User: The target is a DUF1579 domain-containing protein from the Terrabacteria group: MPAAQARRGLTDGAPSERNGPAARTVFEWILNGQFLLQRAEIPDVPTAPDVHAIIGVDRDGPGYLQHYFDSRGVARVYAMTLDGDVWRLVRSVEDFSPLNFWQRFTGTFSEDGGVIRGAWETSPDGSSWEHDFDLTYTRLA
The starting binder is a nanobody: QLQLVESGGGLVQAGGSMRLSCAASRNIFSFVMGWHRQAPGKQRELVAKIYGDSIDYADSVKGRFTISRDNTKNTVYLQMNSLKVEDTAVYYCAAIHDTLGVDYWGQGTQVTVSS

Predicted complex (target, then binder):
Amino acid sequence: MPAAQARRGLTDGAPSERNGPAARTVFEWILNGQFLLQRAEIPDVPTAPDVHAIIGVDRDGPGYLQHYFDSRGVARVYAMTLDGDVWRLVRSVEDFSPLNFWQRFTGTFSEDGGVIRGAWETSPDGSSWEHDFDLTYTRLA
Amino acid sequence: QLQLVESGGGLVQAGGSMRLSCAASRNIFSFVMGWHRQAPGKQRELVAKIYGDSIDYADSVKGRFTISRDNTKNTVYLQMNSLKVEDTAVYYCAAIHDTLGVDYWGQGTQVTVSS
């Protein structure tokens, strides 16, 4: 039940933009609707990685997992929640591309679900967070 | 906006050592930090890069150069040992944001290795 509700704003399959018109993000259901695929690219920035992320229910908890892969060969796992209008991603455990810092995203849906305003943050210790960059998703269709 | 300022270049005899520094204007956690060099008449080439705990070196400098970072000072270093005349170049600090792919470059510092 919570999984279906949590996916309304992300799962409509509409393209969205990340930080301007050059970025594209598409969400689509895959594997008989068991997972949500997020594909992202920034065509005008050749050094930006192309991203495929797969979102599914966390079997060990009440939330979701986002498995992140990109064209650099980076693979990460984010704990994901969607509570009301707030979408959160947190990287706070070791995964397949270990880093000596932690990352999190917090985004808030607009009332009509057409916009998600958010930001990524980093932390050296998991408790002191600094802003990295803003990220706004805007539904195009 | 990220600004990068290199320092530490100069003249050194072959076989000597030198350390370059790159000071960043903000935290650099989410950046792939690297050193590139451009010798006269040659294309710019990657020397070393560091991202989190991942480090890569060009074959021509492995065992002689060491890249490191101090995130509390927003600074990246290149320790260059056993320098050769062919290491003579302008050395540039570069940063690429791991998600946005936007790159930033310093103005460069000259390293000259005399025989």
Where does it sit?

Model: Across target strands and loops. CDR1 meets target Phe101, Thr122, Pro124, Glu130 and Asp132; CDR2 meets Arg76, Leu99 and Asn100; CDR3 reaches Thr47, Arg72, Asp132 and Phe133. Numbering is sequential along each chain, not an antibody scheme. All structures and binding effects here are computed predictions, not experimental findings.

User: What would you expect F29Y in the binder to do to binding?

Model: Probably nothing. Either ring rests against target Phe101, Thr122 and Pro124, and the added hydroxyl finds no partner. The starting design remains the template, meaning the best so far, on which each mutant is built.

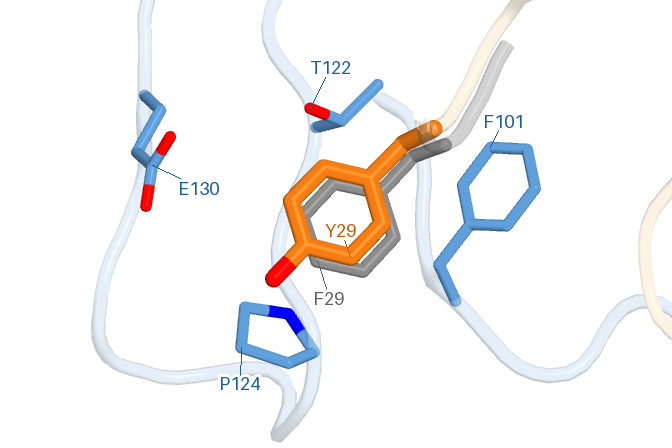
F29Y beside target Phe101, Thr122 and Pro124, with the old side chain gray, the new one orange and target residues blue. These views use one predicted model apiece and draw its polar contacts as dashes; the text counts only contacts that most of the models share.

User: R26E with N27Y: good idea or bad idea for binding?

Model: Bad idea; predicted binding drops sharply. Binder Arg26 forms a salt bridge with target Asp132 and hydrogen-bonds to its backbone, while Asn27 bonds to target Glu130. The mutant cannot be placed reliably. Glutamate may be repelled by this acidic patch, though the tyrosine could also contribute.

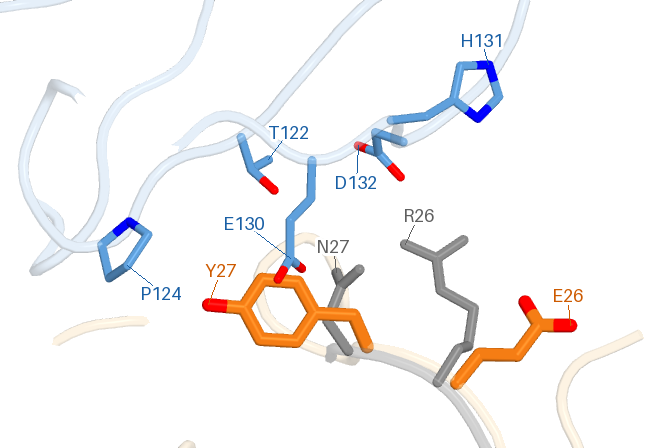
R26E and N27Y laid onto the template's pose, near target Glu130, His131 and Asp132.

User: Does L100I weaken or strengthen the association?

Model: Neither, in the prediction. Both isomers lie against target Phe133. A hydrogen bond appears elsewhere, from binder Arg69 to target Asn100, without evident benefit. The template keeps Leu100.

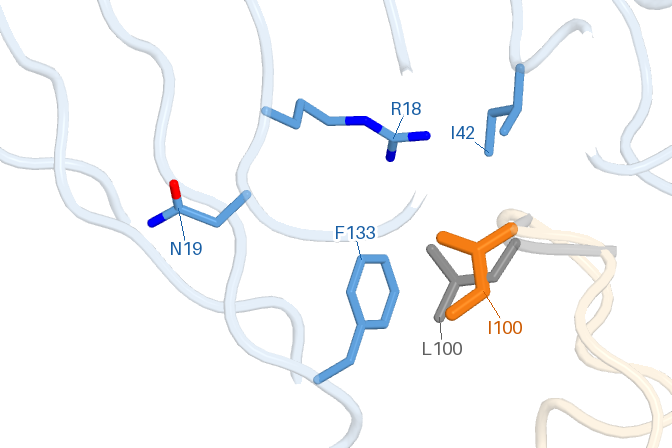
L100I near target Ile42 and Phe133.

User: What happens to binding if we go with T99M?

Model: It is predicted to improve. Binder Thr99 touches target Phe133, whereas methionine also reaches Trp120. Its longer, flexible, nonpolar chain probably fits this aromatic surface better. Met99 joins the template.

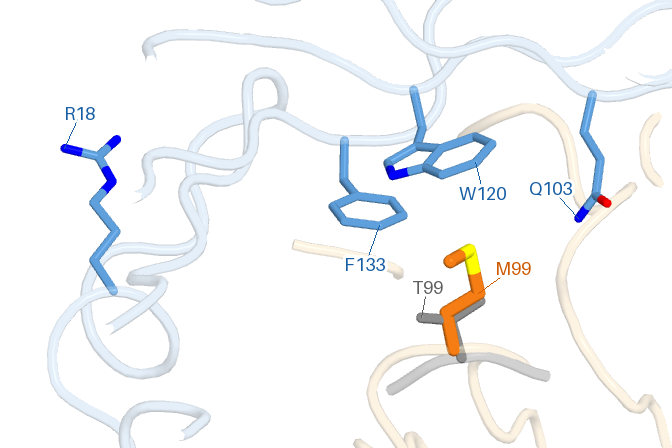
T99M near target Trp120 and Phe133.

User: True or false: the mutant with R26Y and M99Y binds less tightly than the template.

Model: True, it is predicted to bind far less tightly, and no dependable pose emerges. The edits remove the arginine that pairs with target Asp132 and the methionine that meets target Trp120 and Phe133. Lost charge pairing, a ring too bulky to fit, or both could be responsible.

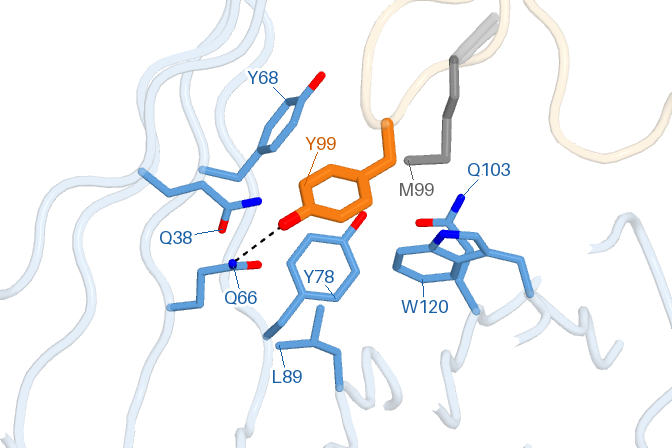
M99Y near target Tyr68, Gln103 and Trp120.

User: What would you expect from G101A, if anything?

Model: Probably weaker binding. The backbone of binder Gly101 hydrogen-bonds to target Thr47. Alanine loses that bond and leans on target Ala48 and Pro49 instead, suggesting that even a methyl group disturbs the loop's fit. Gly101 stays.

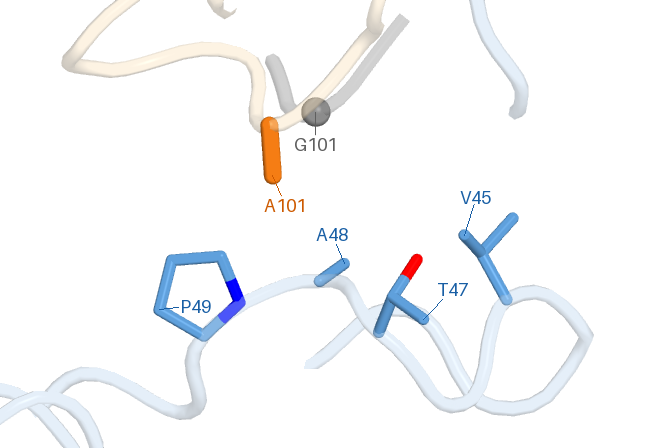
G101A near target Thr47, Ala48 and Pro49.

User: Does F29L with V102I weaken or strengthen the association?

Model: Strengthens it, as modelled. Binder Leu29 keeps the phenylalanine's contacts with target Phe101, Thr122 and Pro124 and adds Ser123. Binder Ile102 reaches target Val45, where the shorter valine has no lasting contact. Either edit may improve nonpolar packing, and both enter the template.

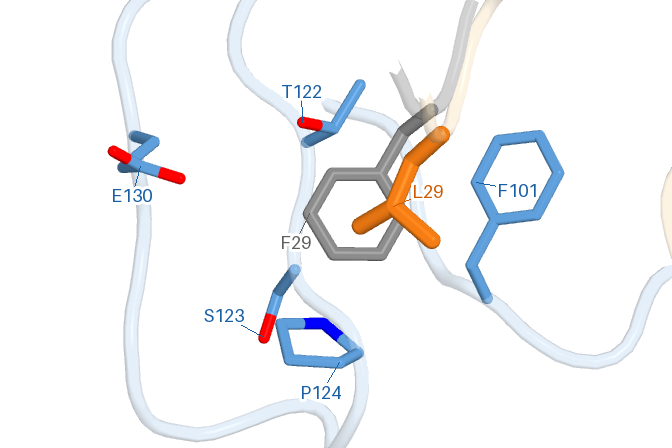
F29L near target Phe101, Thr122, Ser123 and Pro124.

User: N27T with D98Q: good idea or bad idea?

Model: Bad idea; computed binding drops. Binder Thr27 still hydrogen-bonds to target Glu130 but no longer packs against it, and binder Leu29 loses target Ser123. In the template, Asp98 makes a salt bridge with target Arg76, a hydrogen bond to Gln103 and, through its backbone, another to Arg72. Glutamine only grazes them. Losing these bonds may outweigh any relief from removing a negative charge near target Asp132.

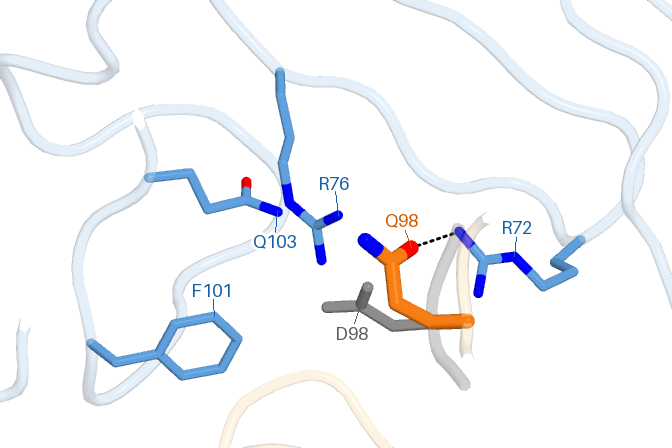
D98Q near target Arg72, Arg76 and Gln103.

User: What happens if we go with Y51F and G52S?

Model: Predicted binding improves. Binder Phe51 gives up the tyrosine's hydrogen bond to target Arg76 but stays against Leu99 and Phe101. Where binder Gly52 hardly meets that loop, serine packs against target Leu99 and hydrogen-bonds to the backbone and side chain of Asn100. Binder Asp98 also trades its bond to target Gln103 for a salt bridge with Arg72. The serine's bonds are a plausible cause, though neither edit is tested alone. The template takes both.

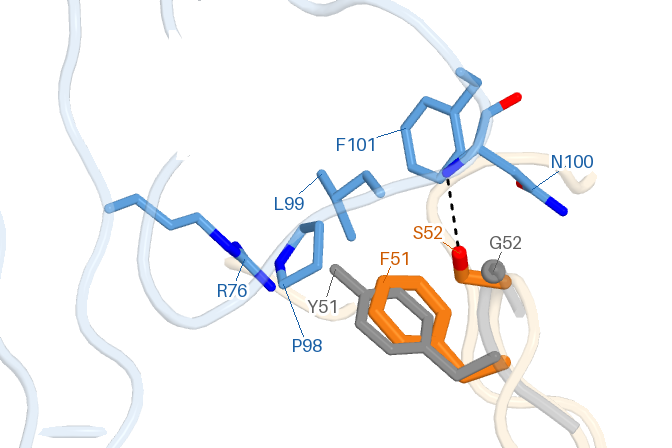
Y51F and G52S near target Arg76, Leu99, Asn100 and Phe101.

User: True or false: S30N with M99T binds less tightly than the template.

Model: True, by a large predicted margin. Binder Asn30 keeps the serine's hydrogen bond to target Asp132 and adds contact with Phe101. However, Thr99 loses target Trp120, and binder His97 stops packing against target Asp132. Giving up methionine probably explains part of the drop, and the larger asparagine may unsettle its neighbours.

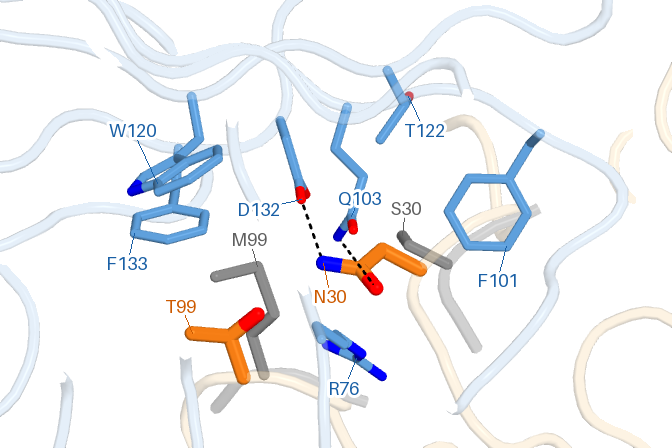
S30N and M99T near target Phe101, Trp120, Asp132 and Phe133.

User: What would you expect D98G and G101E to do to binding?

Model: Probably weaken it greatly. Binder Gly98 cannot form the salt bridges to target Arg72 and Arg76, a likely cost, and binder His97 again loses its packing with target Asp132. Binder Glu101 replaces glycine's backbone bond to target Thr47 with a side-chain bond and touches Val45 and Ala48, while binder Asn27 gains a bond to the backbone of target His131. These gains apparently fail to compensate.

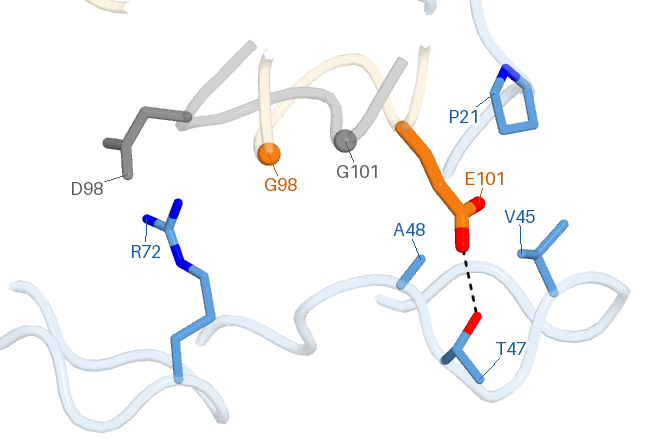
D98G and G101E near target Val45, Thr47 and Arg72, with the old binder laid onto the new pose.

User: D53Q: good idea or bad idea?

Model: Neither, really; modelled binding holds steady. Binder Asp53 hydrogen-bonds to and rests against target Asn100, which glutamine merely brushes. That contact seems dispensable, perhaps because binder Ser52 also holds this residue. The template keeps Asp53.

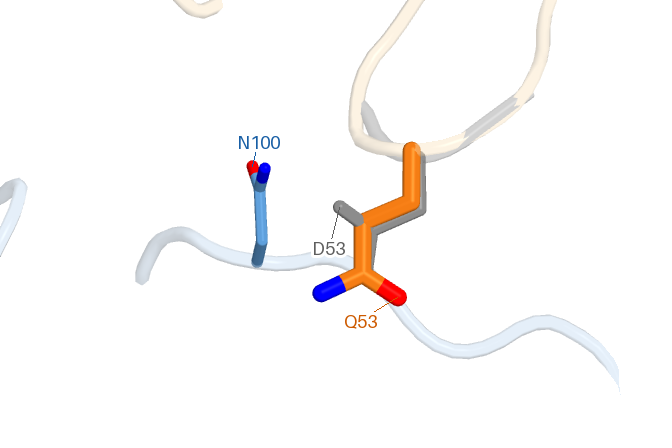
D53Q beside target Asn100.

User: Does R26E with L29E weaken or strengthen the association?

Model: Weakens it, according to the prediction. Binder Glu26 loses the arginine's hold on target Asp132 and finds no stable partner. Glu29 keeps target Phe101 but loses Thr122 and Pro124, and binder His97 no longer packs against target Asp132. Charge repulsion and a carboxylate on a largely nonpolar patch are both plausible causes.

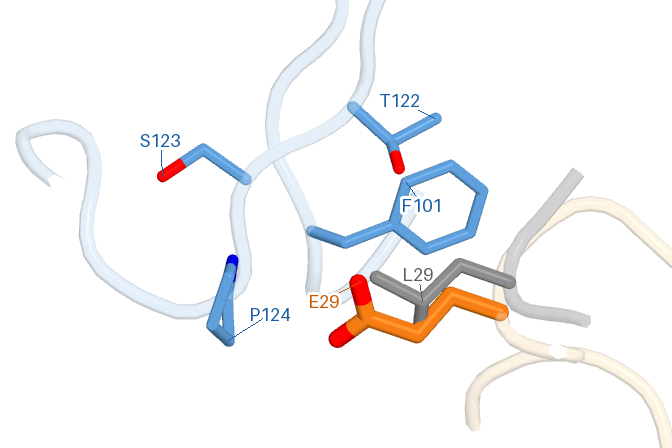
L29E near target Phe101, Thr122 and Pro124.

User: What happens to binding with M99D?

Model: It is expected to get weaker. Aspartate forms salt bridges with target Arg72 and Arg76 and a hydrogen bond to Gln103, but abandons Trp120 and Phe133. Packing against those rings seems worth more than the new polar bonds, perhaps because stripping water from a charge is costly.

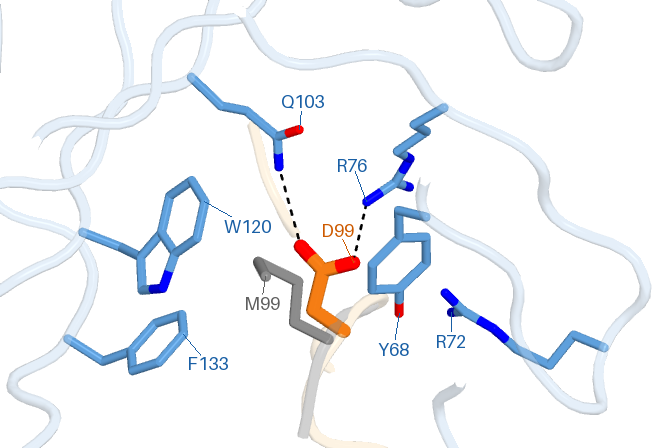
M99D near target Arg72, Arg76, Trp120 and Phe133.

User: True or false: L29F with D98P binds less tightly than the template.

Model: True; predicted binding is much weaker, and the pose shifts. Binder Phe29 touches the same residues as leucine, but Pro98 loses the aspartate's bonds to target Arg72 and Arg76. Binder Met99 leaves target Trp120 and meets Pro49 and Arg8, which binder Leu100 also touches. Binder Ser52 loses target Leu99, and binder Gly101 its bond to target Thr47. Proline, uncharged and rigid, may distort CDR3, although its effect is not isolated.

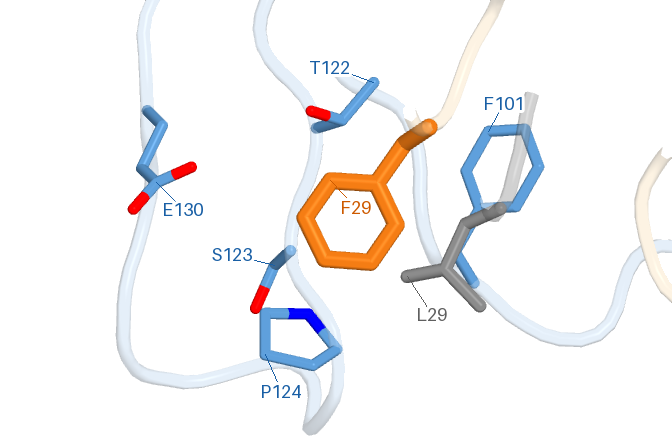
L29F near target Phe101, Thr122 and Pro124.

User: Which design is best overall?

Model: The template carrying F29L, Y51F, G52S, T99M and V102I. It is predicted to bind far better than the start, with a confidently modelled interface.
Its sequence is: QLQLVESGGGLVQAGGSMRLSCAASRNILSFVMGWHRQAPGKQRELVAKIFSDSIDYADSVKGRFTISRDNTKNTVYLQMNSLKVEDTAVYYCAAIHDMLGIDYWGQGTQVTVSS

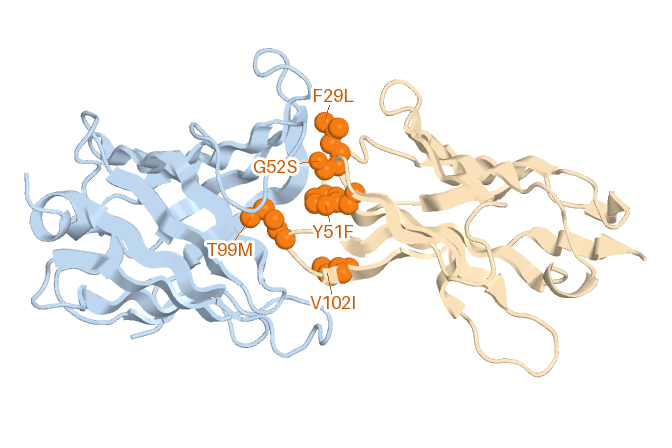
The whole final complex, with the target pale blue, the binder pale orange and side chains that differ from the start as orange spheres.

User: What does this target want from a binder?

Model: In CDR3, the predictions favor a flexible, nonpolar Met99 against target Trp120 and Phe133, and a compact Gly101 beside target Thr47. Single edits support both.

Paired edits give less certain support to the other preferences. Charges should complement the target, with binder Arg26 facing target Asp132 and binder Asp98 facing target Arg72 and Arg76. Nonpolar side chains suit binder position 29 against target Phe101 and Pro124, position 51 against target Leu99, and position 102 against target Val45. Small hydrogen-bonding residues suit binder positions 27, 30 and 52, which meet target Glu130, Asp132 and Asn100 respectively.

The binder tolerates Gln53 and Ile100. The predictions disfavor mutants that replace its Arg26, Asp98 or Gly101, charge position 29, or put a short polar residue at 99, even when new contacts appear.